# Designing a nanobody against XisI

The target is XisI, a bacterial protein. The site considered here spans strands, loops and helices, mixing aromatic and aliphatic side chains with acidic ones.

Target sequence: MDKLAKYRQLVKNILSEYTQYKPTCNDLEIQAIFDEQKEHYQVVTFGWEGEKYVHYCLIHIDLKSDKIWIQWNMTEQDIAEDLVRLGVPKKDIVIGFHPPILRQLTDYAVG

Starting nanobody: EVQLVESGGGVVQPGGSLRLSCVASRIILRYSIFAWYRQTPGNQRDWLATITPSGITRYADSVKGRFTVSRDNAKNTVYLQMNSLRPEDTALYYCRDIGFTYWGQGTLVTVSS

Predicted structure:
């Protein structure tokens, strides 16, 4: 399995775990939305929480430039740390929600 | 280096309240997705709450309704307001930008009668 195919499978597996979680609020839904052609992977949460409608991205990961870009993460997990534990080099991971000046302060890739 | 400094811990009786602070040492709050965690001896850190730069929040079921996370960008500070404290909330509390790899020393909260 080449590197990109391995990363795609890791990302899909991680994100799919979140679609199995059902919060105690009955009206929330969690959906995985995968565009494998353009390598965009998201999990969104939406629905009614009491009298308020909520809709937010829980996780957004892109595969681009042969790297895993964490564009958003509101989960309880440090997804970057999880990827490193699964064998992804830190230099293949980008914290996309940070501007480049902040990315220079970690061992992850700048871009 | 970016550093996050936790403070505000202490000893409190059950049912009491405490407010923790997380202060950034550089210009990080503007872009940070901040999270609070806690850890008891011998266990991994448990996630408690997350707050985004725009103020969207998410909470663990164990603290929902009792804990509130907020931010004050003018003071470069994220807060964790803890109400209705229970003995099981006794732990070392950490804050963190989830995009960084660094952990501070934490601030100790002890809930005892």
């Amino acid at each position: 399995m080449d590197k990109l195919a391995k990363y795609r499978q890791l990302v899909k597996n991680i994100l799919s775990e979140y679609t199995q979680y059902k919060p105690t609020c009955n009206d929330l839904e969690i959906q995985a939305i995968f565009d494998e052609q353009k390598e965009h992977y998201q999990v969104v949460t939406f629905g009614w929480e009491g009298e308020k409608y909520v809709h937010y991205c829980l996780i957004h990961i892109d595969l681009k430039s042969d790297k895993i870009w964490i564009q958003w993460n509101m989960t309880e997990q440090d997804i970057a740390e999880d990827l490193v534990r699964l064998g992804v080099p830190k230099k293949d991971i980008v914290i996309g929600f940070h501007p480049p000046i902040l990315r220079q302060l970690t061992d992850y890739a700048v871009g | 280096e970016v550093q996050l400094v936790e403070s505000g811990g202490g000893v409190v009786q059950p049912g009491g309240s405490l407010r923790l602070s997380c202060v950034a040492s550089r210009i990080i709050l503007r872009y940070s997705i901040f999270a609070w965690y806690r850890q008891t001896p011998g266990n991994q850190r448990d996630w408690l709450a997350t707050i985004t730069p725009s103020g969207i929040t998410r909470y663990a079921d164990s603290v929902k309704g009792r804990f509130t996370v907020s931010r004050d960008n003018a003071k470069n500070t994220v807060y964790l307001q803890m109400n209705s404290l229970r003995p099981e909330d006794t732990a070392l509390y950490y804050c963190r930008d989830i995009g960084f790899t660094y952990w501070g020393q934490g601030t100790l909260v002890t809930v005892s009668s």

Numbering runs sequentially along each chain rather than by an antibody scheme, and CDR1 to CDR3 are the nanobody's binding loops. Each design makes replacements in the best nanobody so far, called the parent sequence. All structures and binding effects are computed, not measured, and may be mistaken.

## 1. Ile28Arg and Ile33Tyr

In CDR1, Ile28 grazes target Leu102, and Ile33 rests against target Trp72 and Phe97. With both replaced, predicted binding deteriorates sharply. No reliable pose emerges, and neither replacement can be blamed individually.

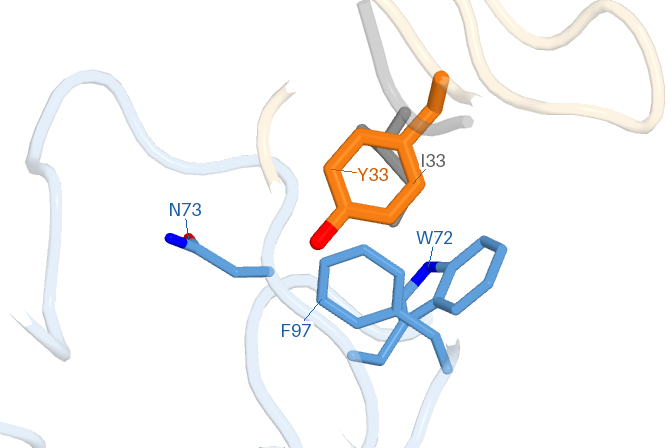
Ile33Tyr is overlaid on the parent's pose, with the old side chain gray, the new one orange and target Trp72, Asn73 and Phe97 blue. The close-ups each come from a single predicted structure, whose polar contacts are dashed; the text counts only contacts that most of the models share.

## 2. Tyr31Leu and Asp97Tyr

Tyr31 in CDR1 lies against target Pro99 and Leu102, while Asp97 in CDR3 hydrogen-bonds to target His98. Of parent and variant, the parent is by far the better predicted binder. The variant's placement is uncertain; losing either the ring or the hydrogen bond could matter.

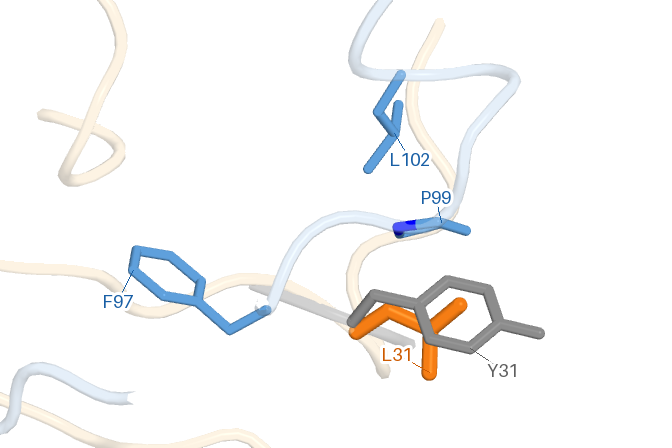
Tyr31Leu appears with target Phe97, Pro99 and Leu102.

## 3. Tyr31Phe and Arg58Ala

Tyr31 contacts target Pro99 and Leu102. Arg58 in CDR2 touches target Tyr56 and Leu58, hydrogen-bonds to the Met74 backbone and forms a salt bridge with Glu76. This design is predicted to fall far short of the parent sequence. It lacks a dependable pose, but alanine's loss of reach and charge is chemically the more drastic change.

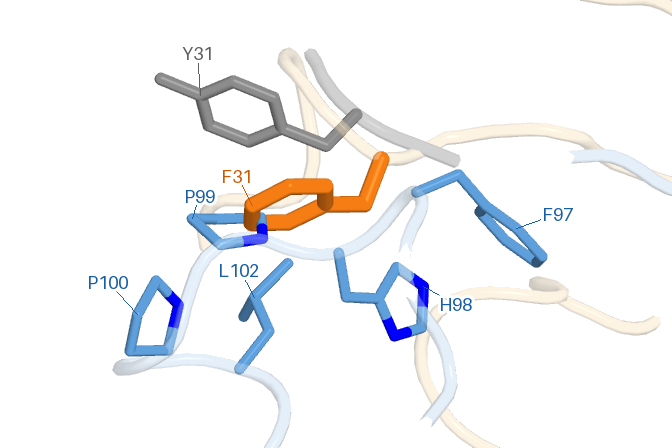
Tyr31Phe is overlaid on the parent's pose near target Pro99 and Leu102.

## 4. Arg58Ile

Only Arg58 changes, exchanging the partner of target Met74 and Glu76 for a branched hydrocarbon. The computed effect on binding is strongly unfavorable. No convincing pose results, which suggests that hydrophobic bulk cannot substitute for arginine's polar tip.

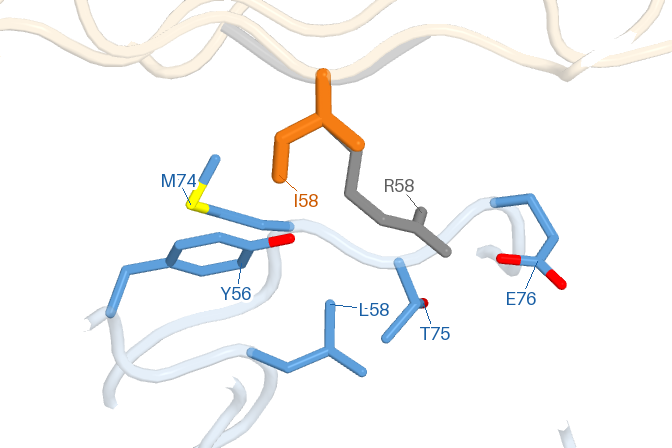
Arg58Ile is overlaid on the parent's pose near target Tyr56, Leu58, Met74 and Glu76.

## 5. Gly99His

Gly99 in CDR3 lightly brushes target Ile95, Phe97, His98, Thr106 and Tyr108. As modeled, histidine appears to impair binding severely. The pose is unresolved, but such enclosed surroundings may leave no room for a ring.

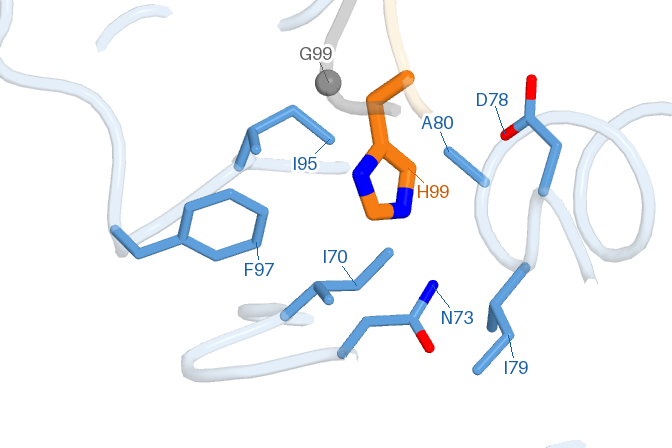
Gly99His appears with target Asn73, Asp78, Ile95 and Phe97.

## 6. Ile28Leu and Tyr31Phe

Ile28 skims target Leu102, and Tyr31 meets both that leucine and Pro99. Predicted binding deteriorates relative to the parent sequence. Both replacements are conservative, so side-chain shape or the tyrosine hydroxyl may matter, but no trustworthy pose distinguishes them.

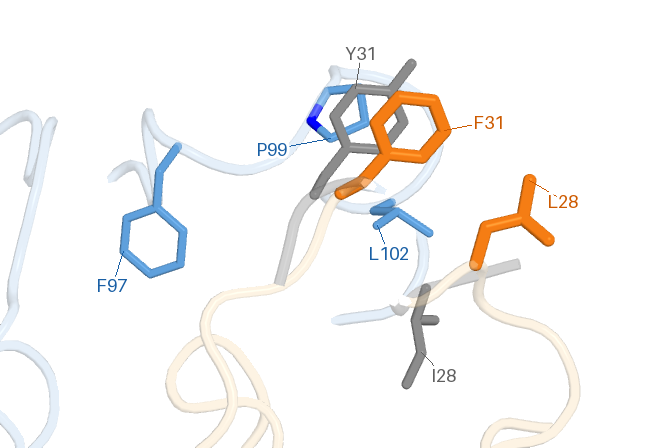
Tyr31Phe and Ile28Leu appear with target Phe97, Pro99 and Leu102.

## 7. Gly99Leu

Gly99, close to target Ile95, Phe97 and His98, now receives an aliphatic side chain. Between the two, the prediction heavily favors the parent sequence. Leucine, like histidine, yields no reliable pose, pointing to a need for glycine's small size or backbone freedom.

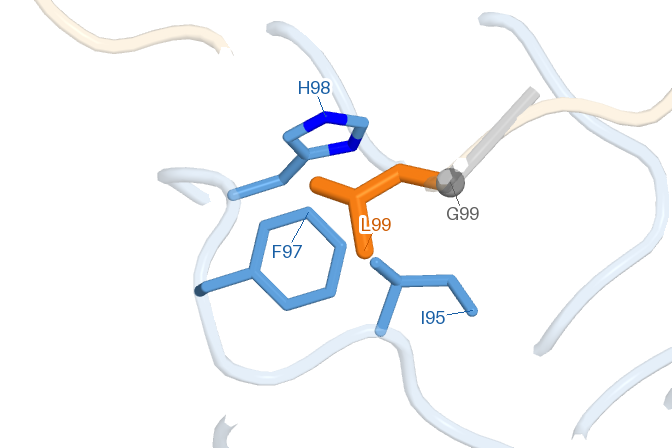
Gly99Leu is overlaid on the parent's pose near target Ile95, Phe97 and His98.

## 8. Thr57Ile and Arg58His

In CDR2, Thr57 just reaches target Met74, while Arg58 pairs with target Glu76. The nanobody carrying both replacements is expected to underperform its parent greatly. Its placement is uncertain. Histidine, shorter and mostly neutral, probably cannot maintain the salt bridge, although Thr57Ile may contribute.

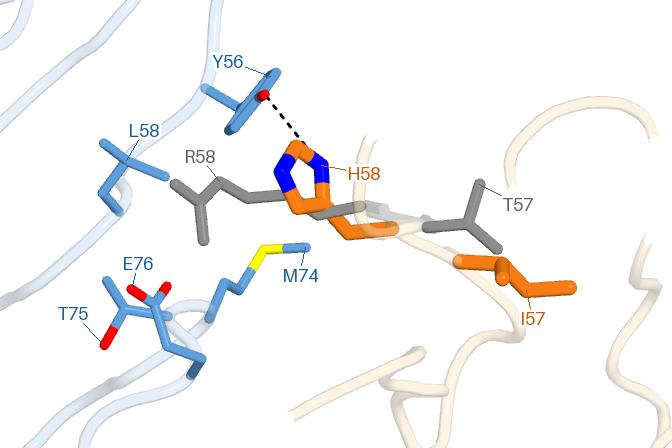
Arg58His and Thr57Ile appear with target Tyr56, Met74 and Glu76.

## 9. Ile27Leu

Ile27 in CDR1 makes glancing contact with target Leu102. The predicted effect of leucine is unfavorable. Leu27 nevertheless settles against target Ile101 and Leu102, so the contacts do not explain the result.

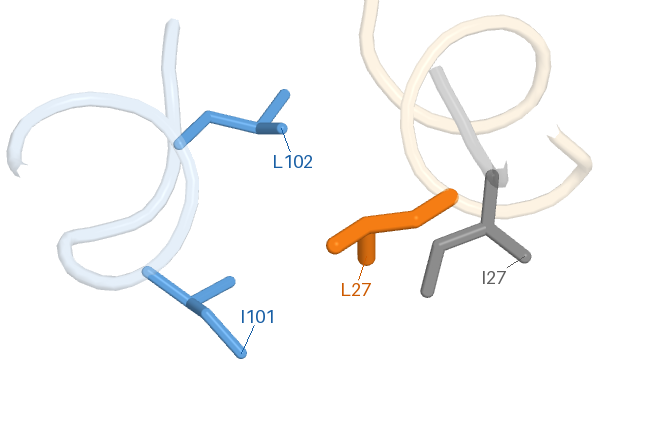
Ile27Leu appears with target Ile101 and Leu102.

## 10. Ile33Arg

Ile33 sits against the rings of target Trp72 and Phe97. In the model, arginine appears to weaken binding greatly. No dependable pose forms; a long, charged side chain probably fits this hydrophobic patch poorly.

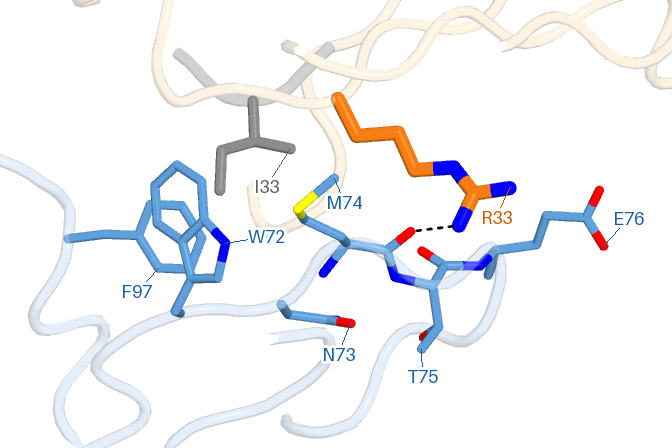
Ile33Arg appears with target Trp72, Asn73, Glu76 and Phe97.

## 11. Thr50Met and Arg58Leu

Thr50 in CDR2 brushes target Met74 and Thr75, beside Arg58's bonds to the same loop. Predicted binding deteriorates steeply, and the pose is unresolved. Leucine cannot supply arginine's polar bonds, a plausible cause, though methionine's share is unknown.

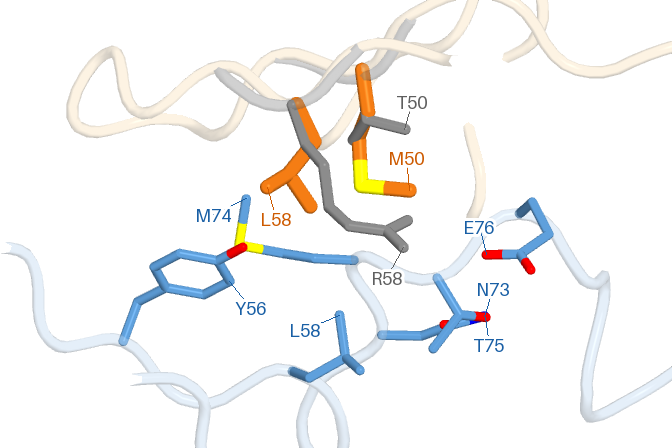
Arg58Leu and Thr50Met are overlaid on the parent's pose near target Met74, Thr75 and Glu76.

## 12. Ile27Met and Ile56Gln

Ile27 grazes target Leu102, and Ile56 in CDR2 leans on target Met74. Of parent and variant, the better predicted binder is the variant, which becomes the parent sequence.

Met27 engages target Leu102 more fully. Gln56 keeps target Met74 and adds target Tyr56, which binder Arg58 relinquishes. Longer, flexible side chains may fit these surfaces better, but neither replacement is isolated.

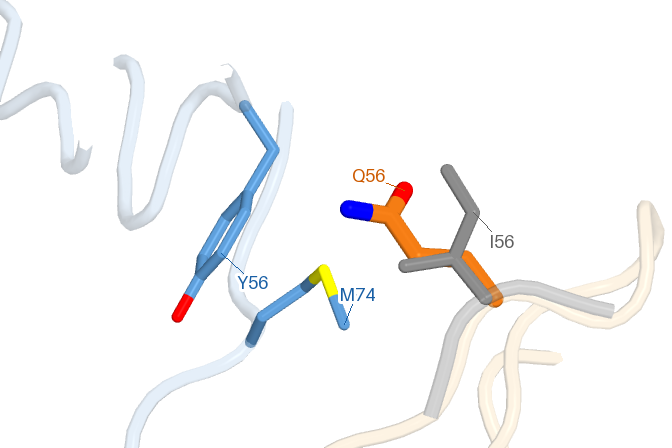
Ile56Gln appears with target Tyr56 and Met74.

## 13. Gln56Lys and Gly99His

Gln56 contacts target Tyr56 and Met74, and Gly99 lies near target Ile95 and Phe97. This design is predicted to trail the new parent by a wide margin. It has no reliable pose. Gly99His is damaging alone in design 5 and may suffice here, leaving lysine's effect unknown.

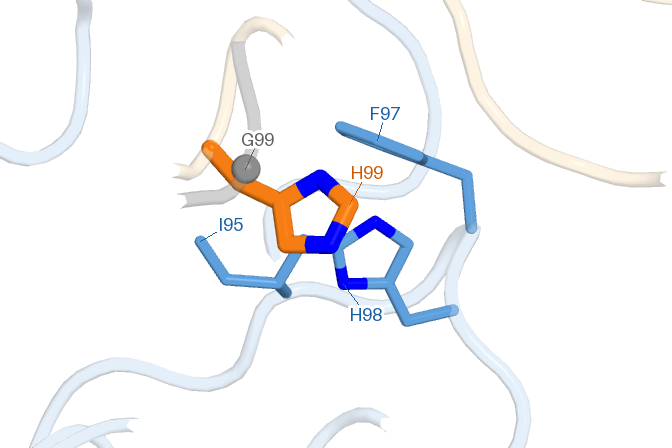
Gly99His is overlaid on the parent's pose near target Ile95, Phe97 and His98.

## 14. Ile98Tyr

Ile98 in CDR3 rests on target Asn73 and Phe97. The computed effect on binding is favorable, and Tyr98 joins Met27 and Gln56 in the parent sequence.

Tyr98 lies along target Asn73, Gln77 and Asp78, hydrogen-bonds to the Thr75 backbone, and uses its own backbone to bond with target His98. Binder Tyr37 gains a hydrogen bond to the target Glu76 backbone, Thr50 meets target Met74, and Arg58 regains target Tyr56, although Asp97 loses its bond to target His98. A ring with a polar tip likely suits this loop by combining packing with hydrogen bonding.

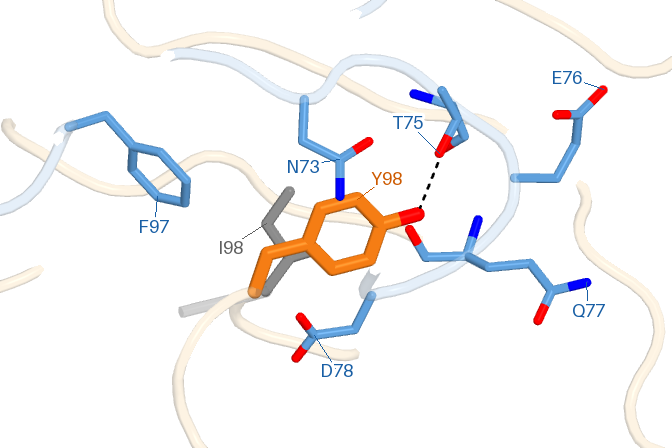
Ile98Tyr appears with target Asn73, Thr75, Gln77 and Asp78.

## 15. Ile33Tyr

Ile33 now touches target Trp72, Asn73 and Phe97. Modeled alone, tyrosine appears to impair binding severely. It keeps those partners, and binder Phe100 gains target Leu105, but binder Pro53 leaves target Trp72 and Tyr98 loses its backbone bond to target His98. Extra bulk, which arginine also brings, may displace neighboring contacts.

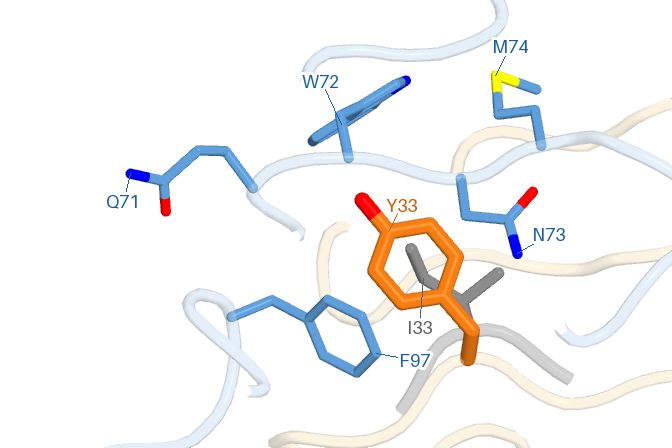
Ile33Tyr appears with target Trp72, Asn73 and Phe97.

## 16. Ser32Thr and Tyr98Glu

Ser32 in CDR1 has no persistent target contact, whereas Tyr98 lines the target loop containing Asp78. Predicted binding deteriorates drastically, with no convincing pose. Glutamate removes the ring and may repel this acidic loop, though Ser32Thr could also contribute.

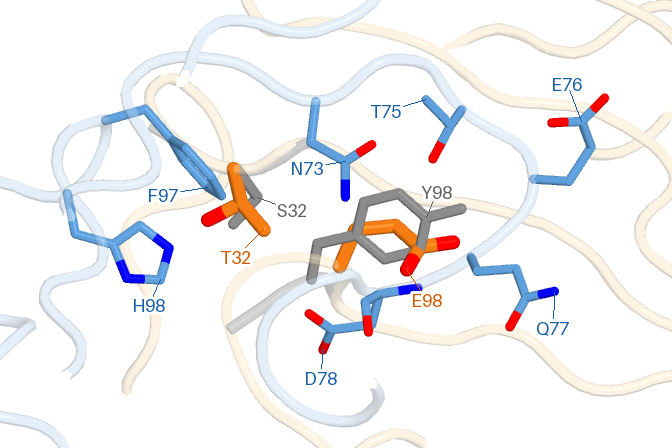
Tyr98Glu and Ser32Thr are overlaid on the parent's pose near target Asn73, Glu76 and Asp78.

## 17. Arg58Met

Arg58 lies against target Tyr56, Leu58 and Met74, bonding to the Met74 backbone and Glu76. Of the two sequences, the parent is much the better predicted binder. Met58 retains only target Tyr56 and Leu58, and binder Tyr31 loses target Leu102. Methionine seems to mimic arginine's stalk while missing the polar tip that anchors it.

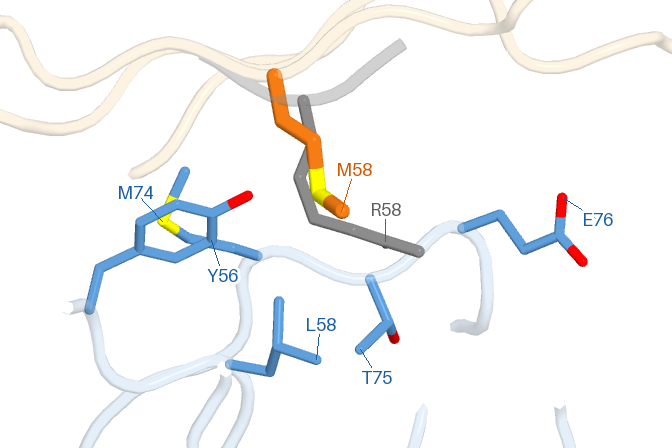
Arg58Met appears with target Tyr56, Leu58, Met74 and Glu76.

## 18. Arg26Trp and Thr52Gly

Arg26 in CDR1 skims target Leu105, while Thr52 in CDR2 contacts target Trp72 and Met74. This design roughly matches the parent sequence in predicted binding and is not carried forward.

Trp26 gains target Leu102, while Gly52 only brushes target Met74. Binder Gln56 picks up target Trp72, and Arg58 loses target Tyr56. Gains and losses may cancel.

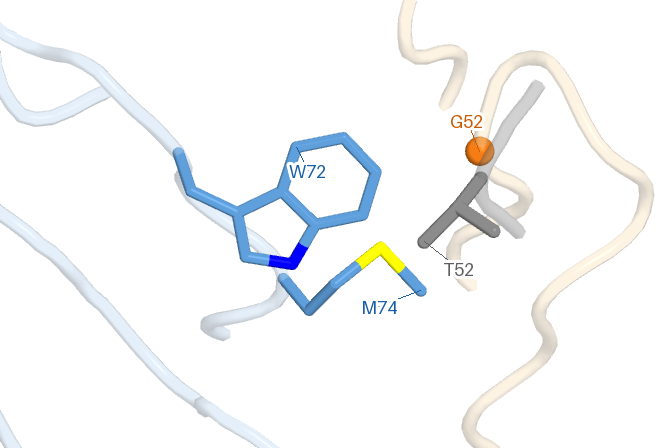
Thr52Gly appears with target Trp72 and Met74.

## What the predictions favor

The best overall is design 14, carrying Ile27Met, Ile56Gln and Ile98Tyr. It is predicted to bind far better than the starting nanobody, with moderate confidence in its modeled interface.

Final sequence: EVQLVESGGGVVQPGGSLRLSCVASRMILRYSIFAWYRQTPGNQRDWLATITPSGQTRYADSVKGRFTVSRDNAKNTVYLQMNSLRPEDTALYYCRDYGFTYWGQGTLVTVSS

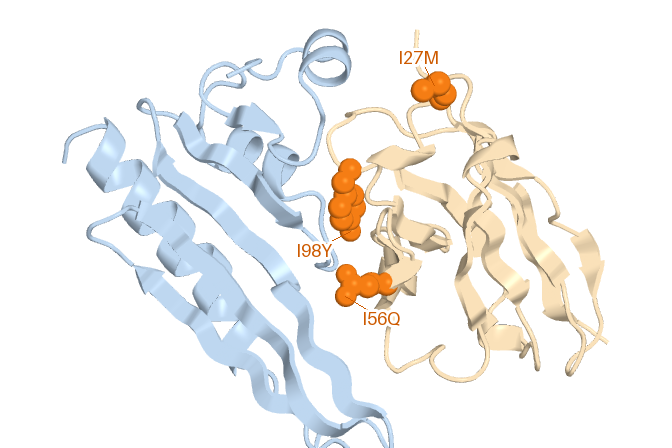
The final complex shows the target in pale blue and the nanobody in pale orange, with the side chains from Ile27Met, Ile56Gln and Ile98Tyr as orange spheres.

The predictions favor a binder that complements the target loop from Asn73 to Asp78. Binder position 58 calls for arginine, combining packing, a backbone hydrogen bond and a salt bridge to target Glu76. Position 98 favors tyrosine's ring and hydroxyl, position 33 a compact hydrophobe such as isoleucine against target Trp72 and Phe97, and position 99 glycine. Met27 and Gln56 are supported as a pair.

Around this core, binder Tyr31 covers target Pro99 and Leu102, and Phe100 meets target His98 and Thr106. Binder Arg96 pairs with target Asp78 and Glu81, and Lys64 with target Glu49, although none of these positions is tested alone.

The predictions argue against enlarging binder positions 33 or 99, replacing Arg58 with a neutral residue and, more tentatively, putting an acid at position 98.